The target is the C-terminal domain-containing protein of the microcin J25-processing McjB type, from Actinomycetes.

Target sequence: MTGIRARLAVGVARVLITLPPRRLARAVAFLHRGARPASAELTQRARDTVCATSARCTGQGCLPRSVAVVVYCRLHGRAPDWCTGFALDPFTAHAWVEVDGAPVGEPPKVAEYIISQAVRLRSPAAA

Starting antibody Fv, with heavy (HC) and light (LC) chains each numbered sequentially: VH: QVQLVQSGAEVKKPGASVKVSCKAFGYDFLIYKIHWVRQAPGQGLEWVGWIGMYTGKTNYAQKFQGRVTMTRDTSISTAYMELSRLRSDDTAVYYCARFLRAKLRFDIWGQGTMVTVSS VL: DIQMTQSPSSVSASVGDRVTIACRASESIGFNLNWYQQRPGKAPQLLIYAADSLESGVPSRFSGSGSGTDFTLTINSLQPEDFATYYCQQSNYLTSTFGGGTKLEIK

Here is the predicted structure of the unmutated complex.
Amino acid sequence: MTGIRARLAVGVARVLITLPPRRLARAVAFLHRGARPASAELTQRARDTVCATSARCTGQGCLPRSVAVVVYCRLHGRAPDWCTGFALDPFTAHAWVEVDGAPVGEPPKVAEYIISQAVRLRSPAAA
Amino acid sequence: QVQLVQSGAEVKKPGASVKVSCKAFGYDFLIYKIHWVRQAPGQGLEWVGWIGMYTGKTNYAQKFQGRVTMTRDTSISTAYMELSRLRSDDTAVYYCARFLRAKLRFDIWGQGTMVTVSS
Amino acid sequence: DIQMTQSPSSVSASVGDRVTIACRASESIGFNLNWYQQRPGKAPQLLIYAADSLESGVPSRFSGSGSGTDFTLTINSLQPEDFATYYCQQSNYLTSTFGGGTKLEIK
């Protein structure tokens, strides 16, 4: 079961990352529809599982990894926030996922990157 | 549980310096910037600048360039703001606030530190 | 530098009234506009972010609207606890600027 979901998530991500940036962000926003917020724990497991399933999602494969994590979490009815951004000095482009505004599975420096795109799950109304 | 606790009130003479501390509790200190905002008695809120906890990078409002220094000590989860060459119009309550970059807002504020500059 | 102009500087109103507070940016800030409430002697508290989104725990009588340069905060059916000073704030990843504030007083 886990392996099938991971393979599906990686496969869908490989297709989605071929889209231009605006269309990719809209596709991620579509994946967010009807989803509940992912926990940091699920999102970390998704990241680990996706990386174990596909070498494309390890190392420098931040974009396919980030999208595959969103898809994997969505197969569990959940979604994290999805972000792209960069650092200056030196310039470094990156893609990642966030829970409650905190990057998941990333070095602390990613929390200081400048956001280029963000697709954030809307918070439920206060109970 | 999540909170910012600031150092106590200070009284200073013109020309002196003041260093205000802001200790963080209940969250991962390294992944959120801390902003500083001041409020003179009876006046509005005025942004002073921010410091990134991981890199230590800073950005100051032009008004405070050359007089403000922001630092942090990550081992004790504490941010600092030092203001030098104080003058009477620096009399204010100084707040620290956590920047939540999801929606670009300050979600947690310190209680404020009154700094009084008088001869 | 982005300047934020808030109006009125003060308003007197009664419990149950509807109050509207305006905020204008010197250049377009998209939806990057927040509203804070500050009670006397207290730190500010976030009410609204991204122009129109209520922070968790904020009563539904508060609403925000606007984009670009012109924004409003509306309080429907004022309650006694709403008498405070309200600040708008533009914020981005680099800087932040507050409006001058609007003091809401009981009539």
């Amino acid at each position: 079961m886990t392996g099938i979901r991971a393979r599906l998530a990686v496969g869908v991500a490989r297709v989605l990352i071929t889209l231009p940036p605006r269309r990719l962000a809209r596709a991620v926003a579509f994946l967010h529809r009807g989803a509940r917020p992912a926990s940091a724990e699920l999102t970390q497991r998704a990241r680990d599982t996706v990386c174990a399933t596909s070498a494309r999602c390890t190392g420098q494969g931040c974009l396919p990894r980030s999208v595959a994590v969103v898809v994997y979490c969505r197969l569990h009815g959940r979604a994290p926030d999805w972000c792209t951004g960069f650092a200056l000095d030196p310039f470094t482009a990156h893609a990642w996922v966030e829970v409650d505004g905190a990057p998941v599975g990333e070095p602390p420096k990613v929390a200081e990157y400048i956001i280029s795109q963000a697709v954030r799950l809307r918070s439920p109304a206060a109970a | 549980q999540v909170q910012l606790v600031q150092s106590g009130a200070e009284v200073k003479k013109p020309g002196a310096s003041v260093k205000v501390s802001c200790k963080a509790f209940g969250y991962d200190f390294l992944i959120y910037k801390i902003h500083w905002v001041r409020q003179a008695p009876g006046q509005g809120l005025e942004w002073v600048g921010w410091i990134g906890m991981y890199t230590g990078k800073t950005n100051y409002a032009q008004k405070f360039q050359g007089r403000v220094t922001m630092t942090r000590d990550t081992s004790i989860s504490t941010a600092y703001m030092e203001l030098s060459r104080l003058r009477s119009d620096d009399t204010a309550v100084y707040y620290c606030a956590r920047f939540l970059r999801a929606k670009l807002r300050f979600d947690i504020w310190g209680q404020g530190t009154m700094v009084t500059v008088s001869s | 530098d982005i300047q934020m102009t808030q109006s009125p500087s003060s308003v007197s109103a009664s419990v149950g009234d509807r109050v509207t507070i305006a905020c204008r940016a010197s250049e377009s800030i998209g939806f990057n506009l927040n509203w804070y409430q500050q009670r006397p002697g207290k730190a500010p508290q976030l009410l609204i972010y991204a122009a129109d989104s209520l922070e968790s725990g904020v009563p539904s009588r508060f609403s925000g609207s606007g984009s670009g340069t012109d924004f409003t905060l509306t309080i429907n059916s004022l309650q006694p606890e709403d008498f405070a000073t309200y600040y708008c704030q533009q914020s981005n990843y680099l800087t932040s600027t507050f409006g001058g504030g609007t003091k809401l007083e009981i009539k």

All structures and binding outcomes here are computed predictions, not laboratory measurements.

## Candidate 1: all three HC loops

HC I31->V/Y54->E/A102->Y/K103->A ranks worse than the start, which remains the running best. In the starting design, HC I31 rests against target A102, P108 and A111, HC Y54 against target P108 and K109, and HC A102 against target R120, which HC K103 only grazes. The variant cannot be placed reliably on the target, so its contacts offer no explanation and no single change can be blamed.

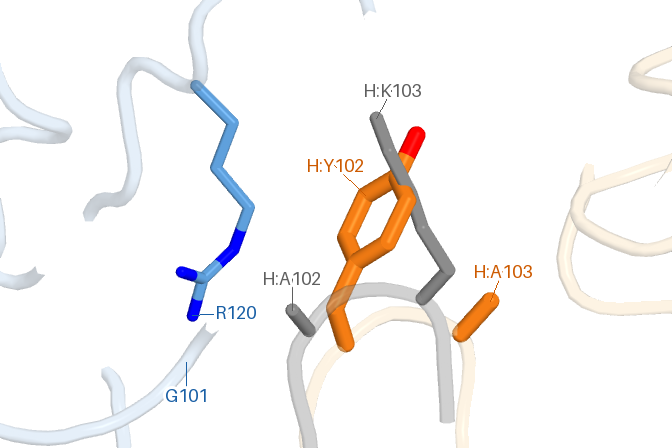
HC A102->Y/K103->A is laid onto the starting pose near target G101 and R120, with old side chains gray, new ones orange and target residues blue. Dashes in these pictures mark polar contacts in a single prediction; the discussion ignores those that don't recur across predictions.

## Candidate 2: a hydroxyl in CDR-H2

HC Y54->F is predicted to be neutral, and tyrosine stays. Either ring lies against target P108 and K109, and the backbone hydrogen bond to target E112 persists. The hydroxyl therefore seems to add little.

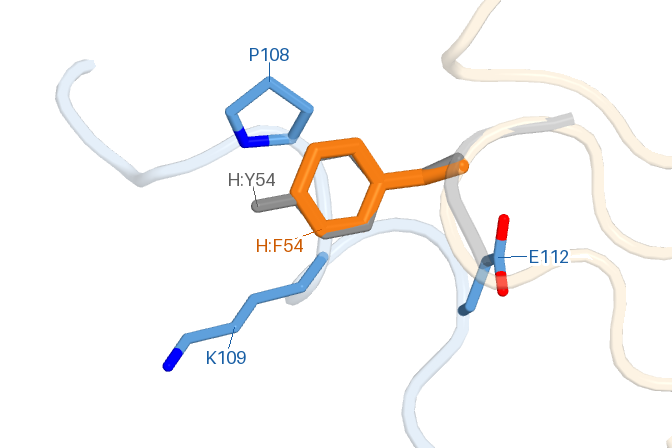
HC Y54->F is shown beside target P108, K109 and E112.

## Candidate 3: CDR-H2, CDR-H3 and CDR-L3

With HC Y54->D/T55->D/R101->K and LC Y93->V, predicted affinity falls, and the start is kept. There, HC Y54 and T55 both hydrogen-bond to target E112. HC R101 forms a salt bridge with target E98 and hydrogen bonds to the target backbone at V110, A111 and Y113, while LC Y93 leans on target I115.

The variant has no dependable modelled complex. Two aspartates near the acidic target E112 could be repelled, but the four changes cannot be separated.

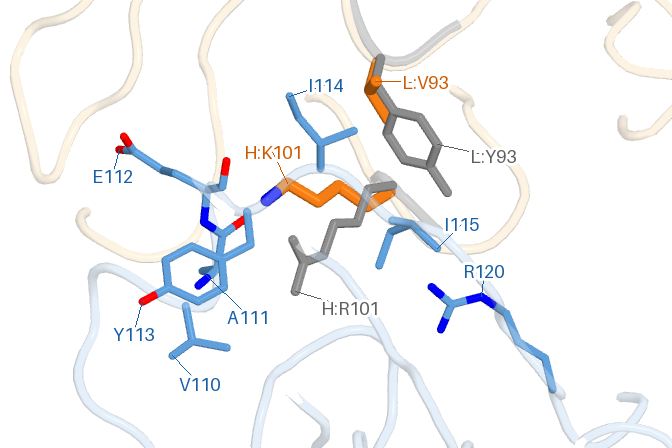
HC R101->K and LC Y93->V are overlaid on the starting pose, with target V110 through I115 and R120.

## Candidate 4: an amide in CDR-H3

HC L100->N ranks far better and becomes the running best. Leucine only brushes target D100 and G101, whereas asparagine hydrogen-bonds to both the side chain and the backbone of target D100. A small polar group probably suits this acidic loop better than a hydrocarbon does.

Other contacts appear too: HC R105 forms a salt bridge with target D100, HC K103 bonds to the backbone of target L121, and HC Y54 settles against target E112.

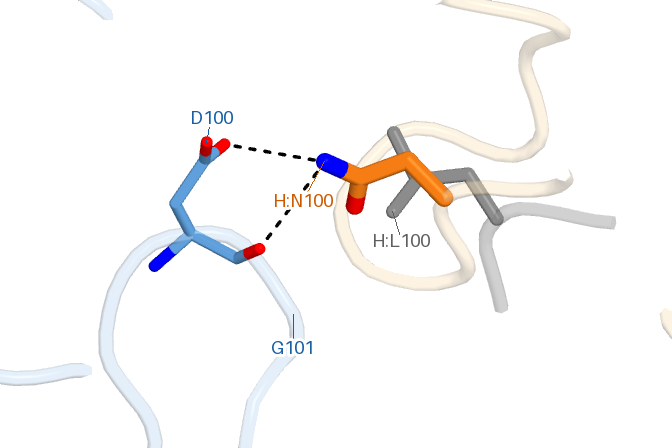
HC L100->N is shown next to target D100 and G101.

## Candidate 5: a charge at HC 102

HC A102->D is predicted to be deleterious and is set aside. Alanine sits against target R120 and makes a backbone hydrogen bond to it. Aspartate trades that bond for a salt bridge, but also brings its negative charge close to target D81. The bond from HC K103 to target L121 disappears, as does a salt bridge from LC D52 to target R122. The repulsion and these losses plausibly outweigh the new charge pair.

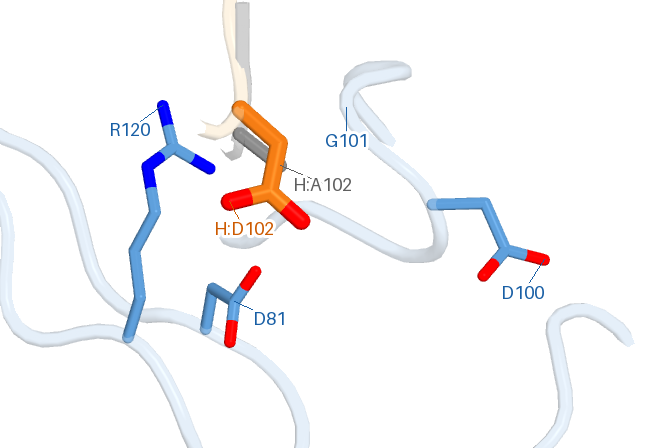
HC A102->D appears among target D81, D100, G101 and R120.

## Candidate 6: a carboxylate at HC 100

Predicted affinity falls with HC N100->E, so asparagine stays. Glutamate gives up both hydrogen bonds to target D100 and hardly meets the loop, as might be expected of one acid facing another. LC Y93 gains a hydrogen bond to target R120, but HC R101 loses its contacts with target V110 and I115, and HC K103 its bond to target L121. The position seems to need a hydrogen-bond donor, not merely polarity.

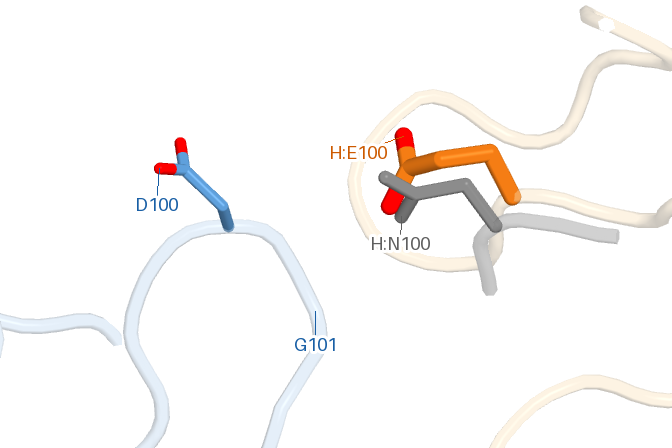
HC N100->E is drawn with target D100 and G101.

## Candidate 7: a ring at HC 103

HC K103->F makes predicted affinity rise sharply, giving a new running best. Lysine offers a hydrogen bond to the backbone of target L121, while phenylalanine lies across target R120, L121 and R122. Although arginines are charged, their carbon stems and flat ends make good surfaces for an aromatic ring. That packing, perhaps helped by removing a positive charge near them, appears to more than repay the loss of the lysine's bond and of the backbone bond between HC A102 and target R120.

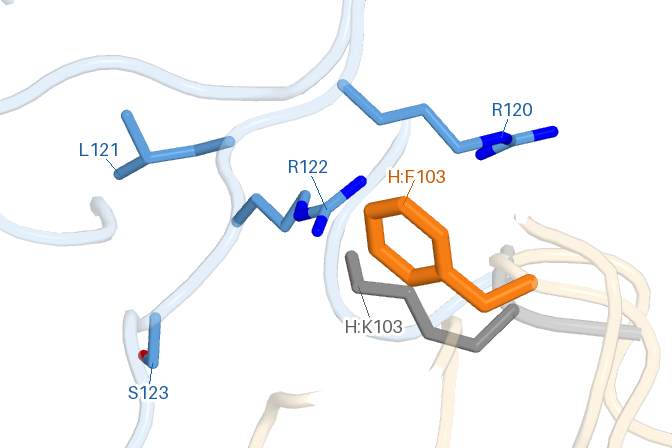
HC K103->F is shown alongside target R120, L121, R122 and S123.

## Candidate 8: CDR-H2, CDR-H3 and CDR-L2

HC Y54->H/R101->W/A102->S with LC D52->Q ranks far worse and is dropped. No trustworthy pose emerges, so only the old contacts offer clues. Tryptophan cannot reproduce the salt bridge from HC R101 to target E98, nor glutamine the one from LC D52 to target R122. Those losses or the bulk of tryptophan could matter, but so could the other two changes.

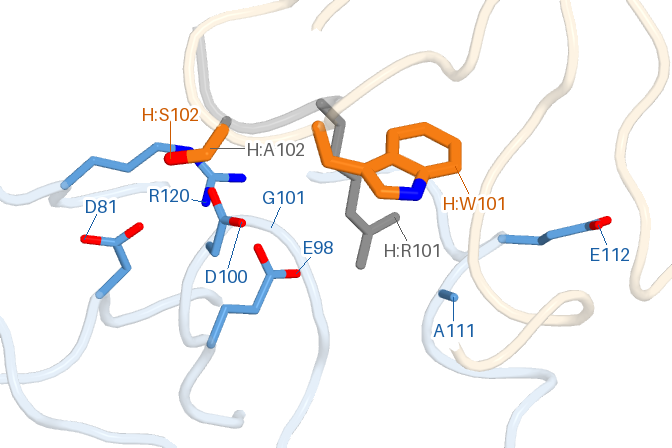
HC R101->W/A102->S is placed on the running best's pose, near target residues including E98, A111 and R120.

## Candidate 9: proline in CDR-H2

HC M53->P leaves the ranking about level and is not adopted here. Methionine makes a backbone hydrogen bond to target E112, while proline, which has no backbone NH, only skims that residue. The bond looks dispensable, perhaps because HC Y54 and T55 also engage target E112.

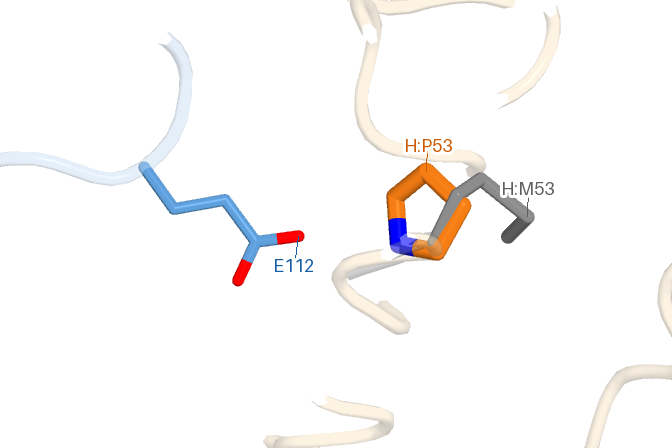
HC M53->P is shown near target E112.

## Candidate 10: a methyl group in CDR-L2

Predicted affinity holds steady with LC S53->T, and serine stays. In this comparison serine makes only glancing contact with target R122, and threonine with target R122 and P124. The extra methyl group apparently finds little to rest against.

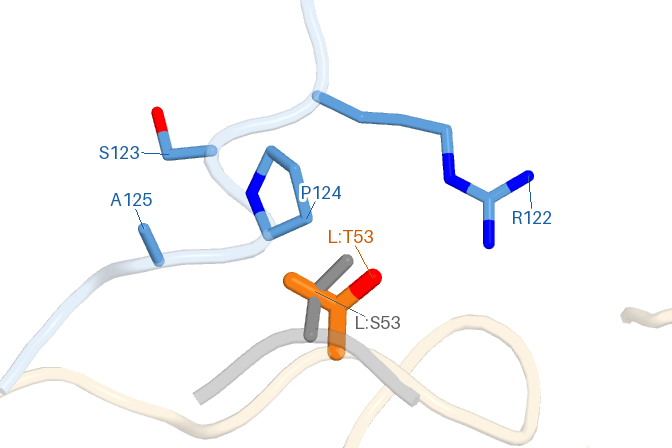
LC S53->T appears beside target R122, S123, P124 and A125.

## Candidate 11: alanine at HC 55

HC T55->A is predicted to be neutral, leaving the running best unchanged. Alanine loses threonine's side-chain hydrogen bond and packing with target E112 but keeps the backbone bond. This suggests that the threonine side chain contributes little overall.

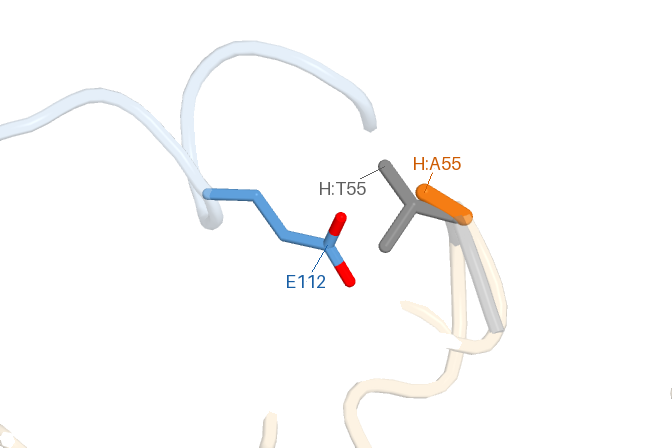
HC T55->A is drawn with target E112.

## Candidate 12: CDR-H1, CDR-H2 and CDR-L1

HC I31->Y/M53->P/T55->S with LC F31->D ranks better, and all four changes enter the running best. HC Y31 keeps isoleucine's contacts with target A102, P108 and A111, extends to target P103 and P107, and hydrogen-bonds to the backbone of target E106. Proline rings often pair well with aromatic faces. LC D31 forms a salt bridge with target R122, which phenylalanine scarcely reaches.

HC P53 again gives up a backbone bond to target E112, while HC S55 retains threonine's hydrogen bonds without its packing. Elsewhere, HC Y32 now meets target A102, and HC R98 pairs with target D100. HC Y31 and LC D31 are plausible sources of the gain, but neither is tested alone.

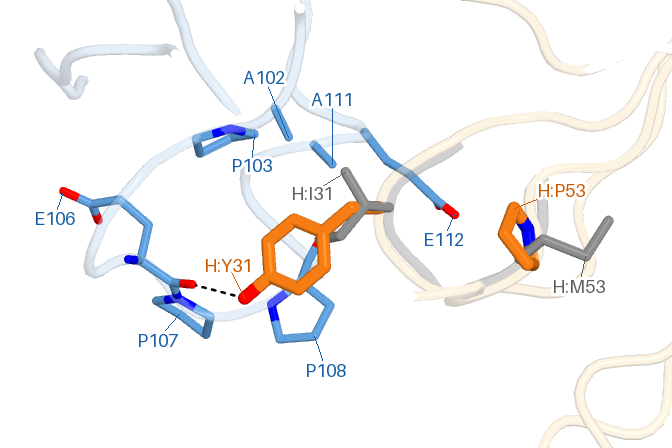
HC I31->Y/M53->P is shown with target A102, P103, E106, P107, P108, A111 and E112.

## Candidate 13: CDR-H1, CDR-H3 and CDR-L2

HC Y31->F/R101->K/A102->G with LC A50->Y ranks about the same and is not carried forward. HC F31 preserves the ring packing without the bond to target E106. HC K101 keeps the salt bridge to target E98 and the bond to the backbone of target A111, shedding arginine's other contacts, including its closeness to the like-charged target R120. HC G102 loses most contact with that arginine.

LC Y50 presses on target R122, which alanine hardly touches, but the LC D31 salt bridge is lost. Gains and losses may cancel, or each may be small.

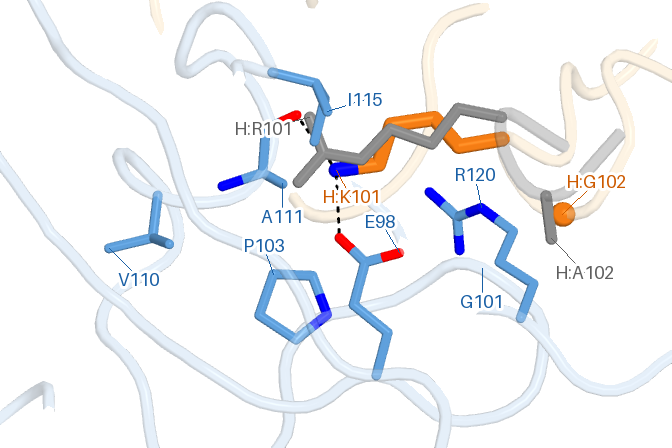
HC R101->K/A102->G appears with target residues including E98, V110, A111, I115 and R120.

## Candidate 14: tyrosine at HC 105

HC R105->Y has no clear effect on predicted affinity, so arginine is retained. Its salt bridge to target D100 vanishes, and tyrosine finds no lasting contact. Target D100 also loses the salt bridge from HC R98 and a hydrogen bond from HC N100, but no longer sits close to the acidic HC D107. Relief of that repulsion may compensate, though the contacts do not fully explain the tie.

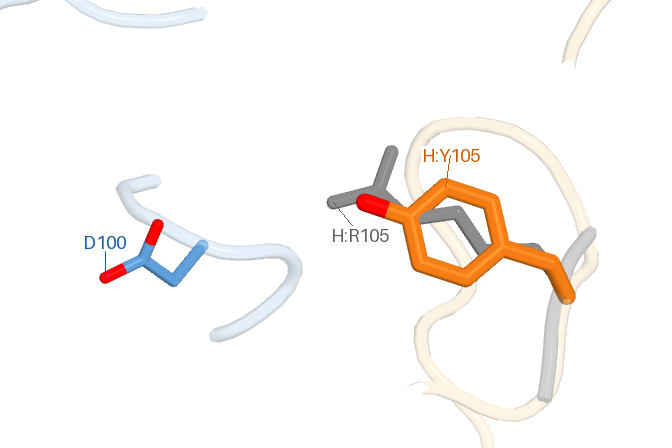
HC R105->Y is shown near target D100.

## The overall best

Candidate 12 is the overall best and ranks far better than the start. It carries HC I31->Y/M53->P/T55->S/L100->N/K103->F and LC F31->D, and its interface is modelled with confidence.

Final sequence: VH: QVQLVQSGAEVKKPGASVKVSCKAFGYDFLYYKIHWVRQAPGQGLEWVGWIGPYSGKTNYAQKFQGRVTMTRDTSISTAYMELSRLRSDDTAVYYCARFNRAFLRFDIWGQGTMVTVSS VL: DIQMTQSPSSVSASVGDRVTIACRASESIGDNLNWYQQRPGKAPQLLIYAADSLESGVPSRFSGSGSGTDFTLTINSLQPEDFATYYCQQSNYLTSTFGGGTKLEIK

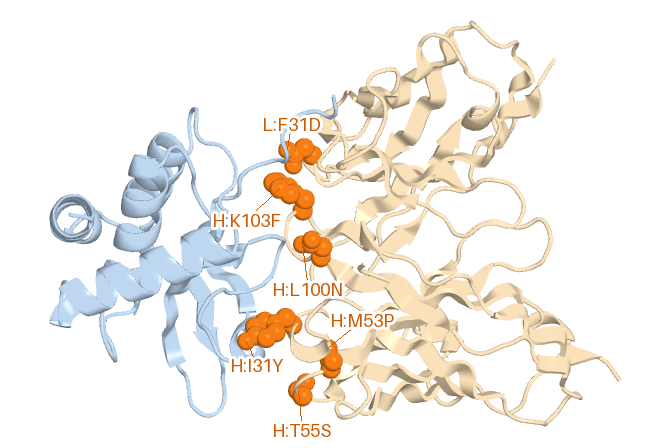
The whole final complex shows the target in pale blue and the binder in pale orange, with side chains that differ from the start as orange spheres.

## What this target wants

The predictions most clearly favor a small hydrogen-bonding amide at HC 100, facing target D100, and an aromatic ring at HC 103, across target R120 to R122. Each brings a large predicted gain as a single change. With support only from combined changes, they also favor an aromatic at HC 31 against the target's prolines, an acid at LC 31 near target R122, and a positive side chain at HC 101 for target E98.

CDR-H2 appears more forgiving: tyrosine or phenylalanine serves at HC 54, proline at HC 53 and a small residue at HC 55, with some backbone bonding to target E112 kept in each case. The predictions disfavor acids at HC 100 and HC 102, near target D100 and D81, even when a new salt bridge forms. Less certainly, they caution against acids beside target E112 and a bulky, uncharged residue at HC 101.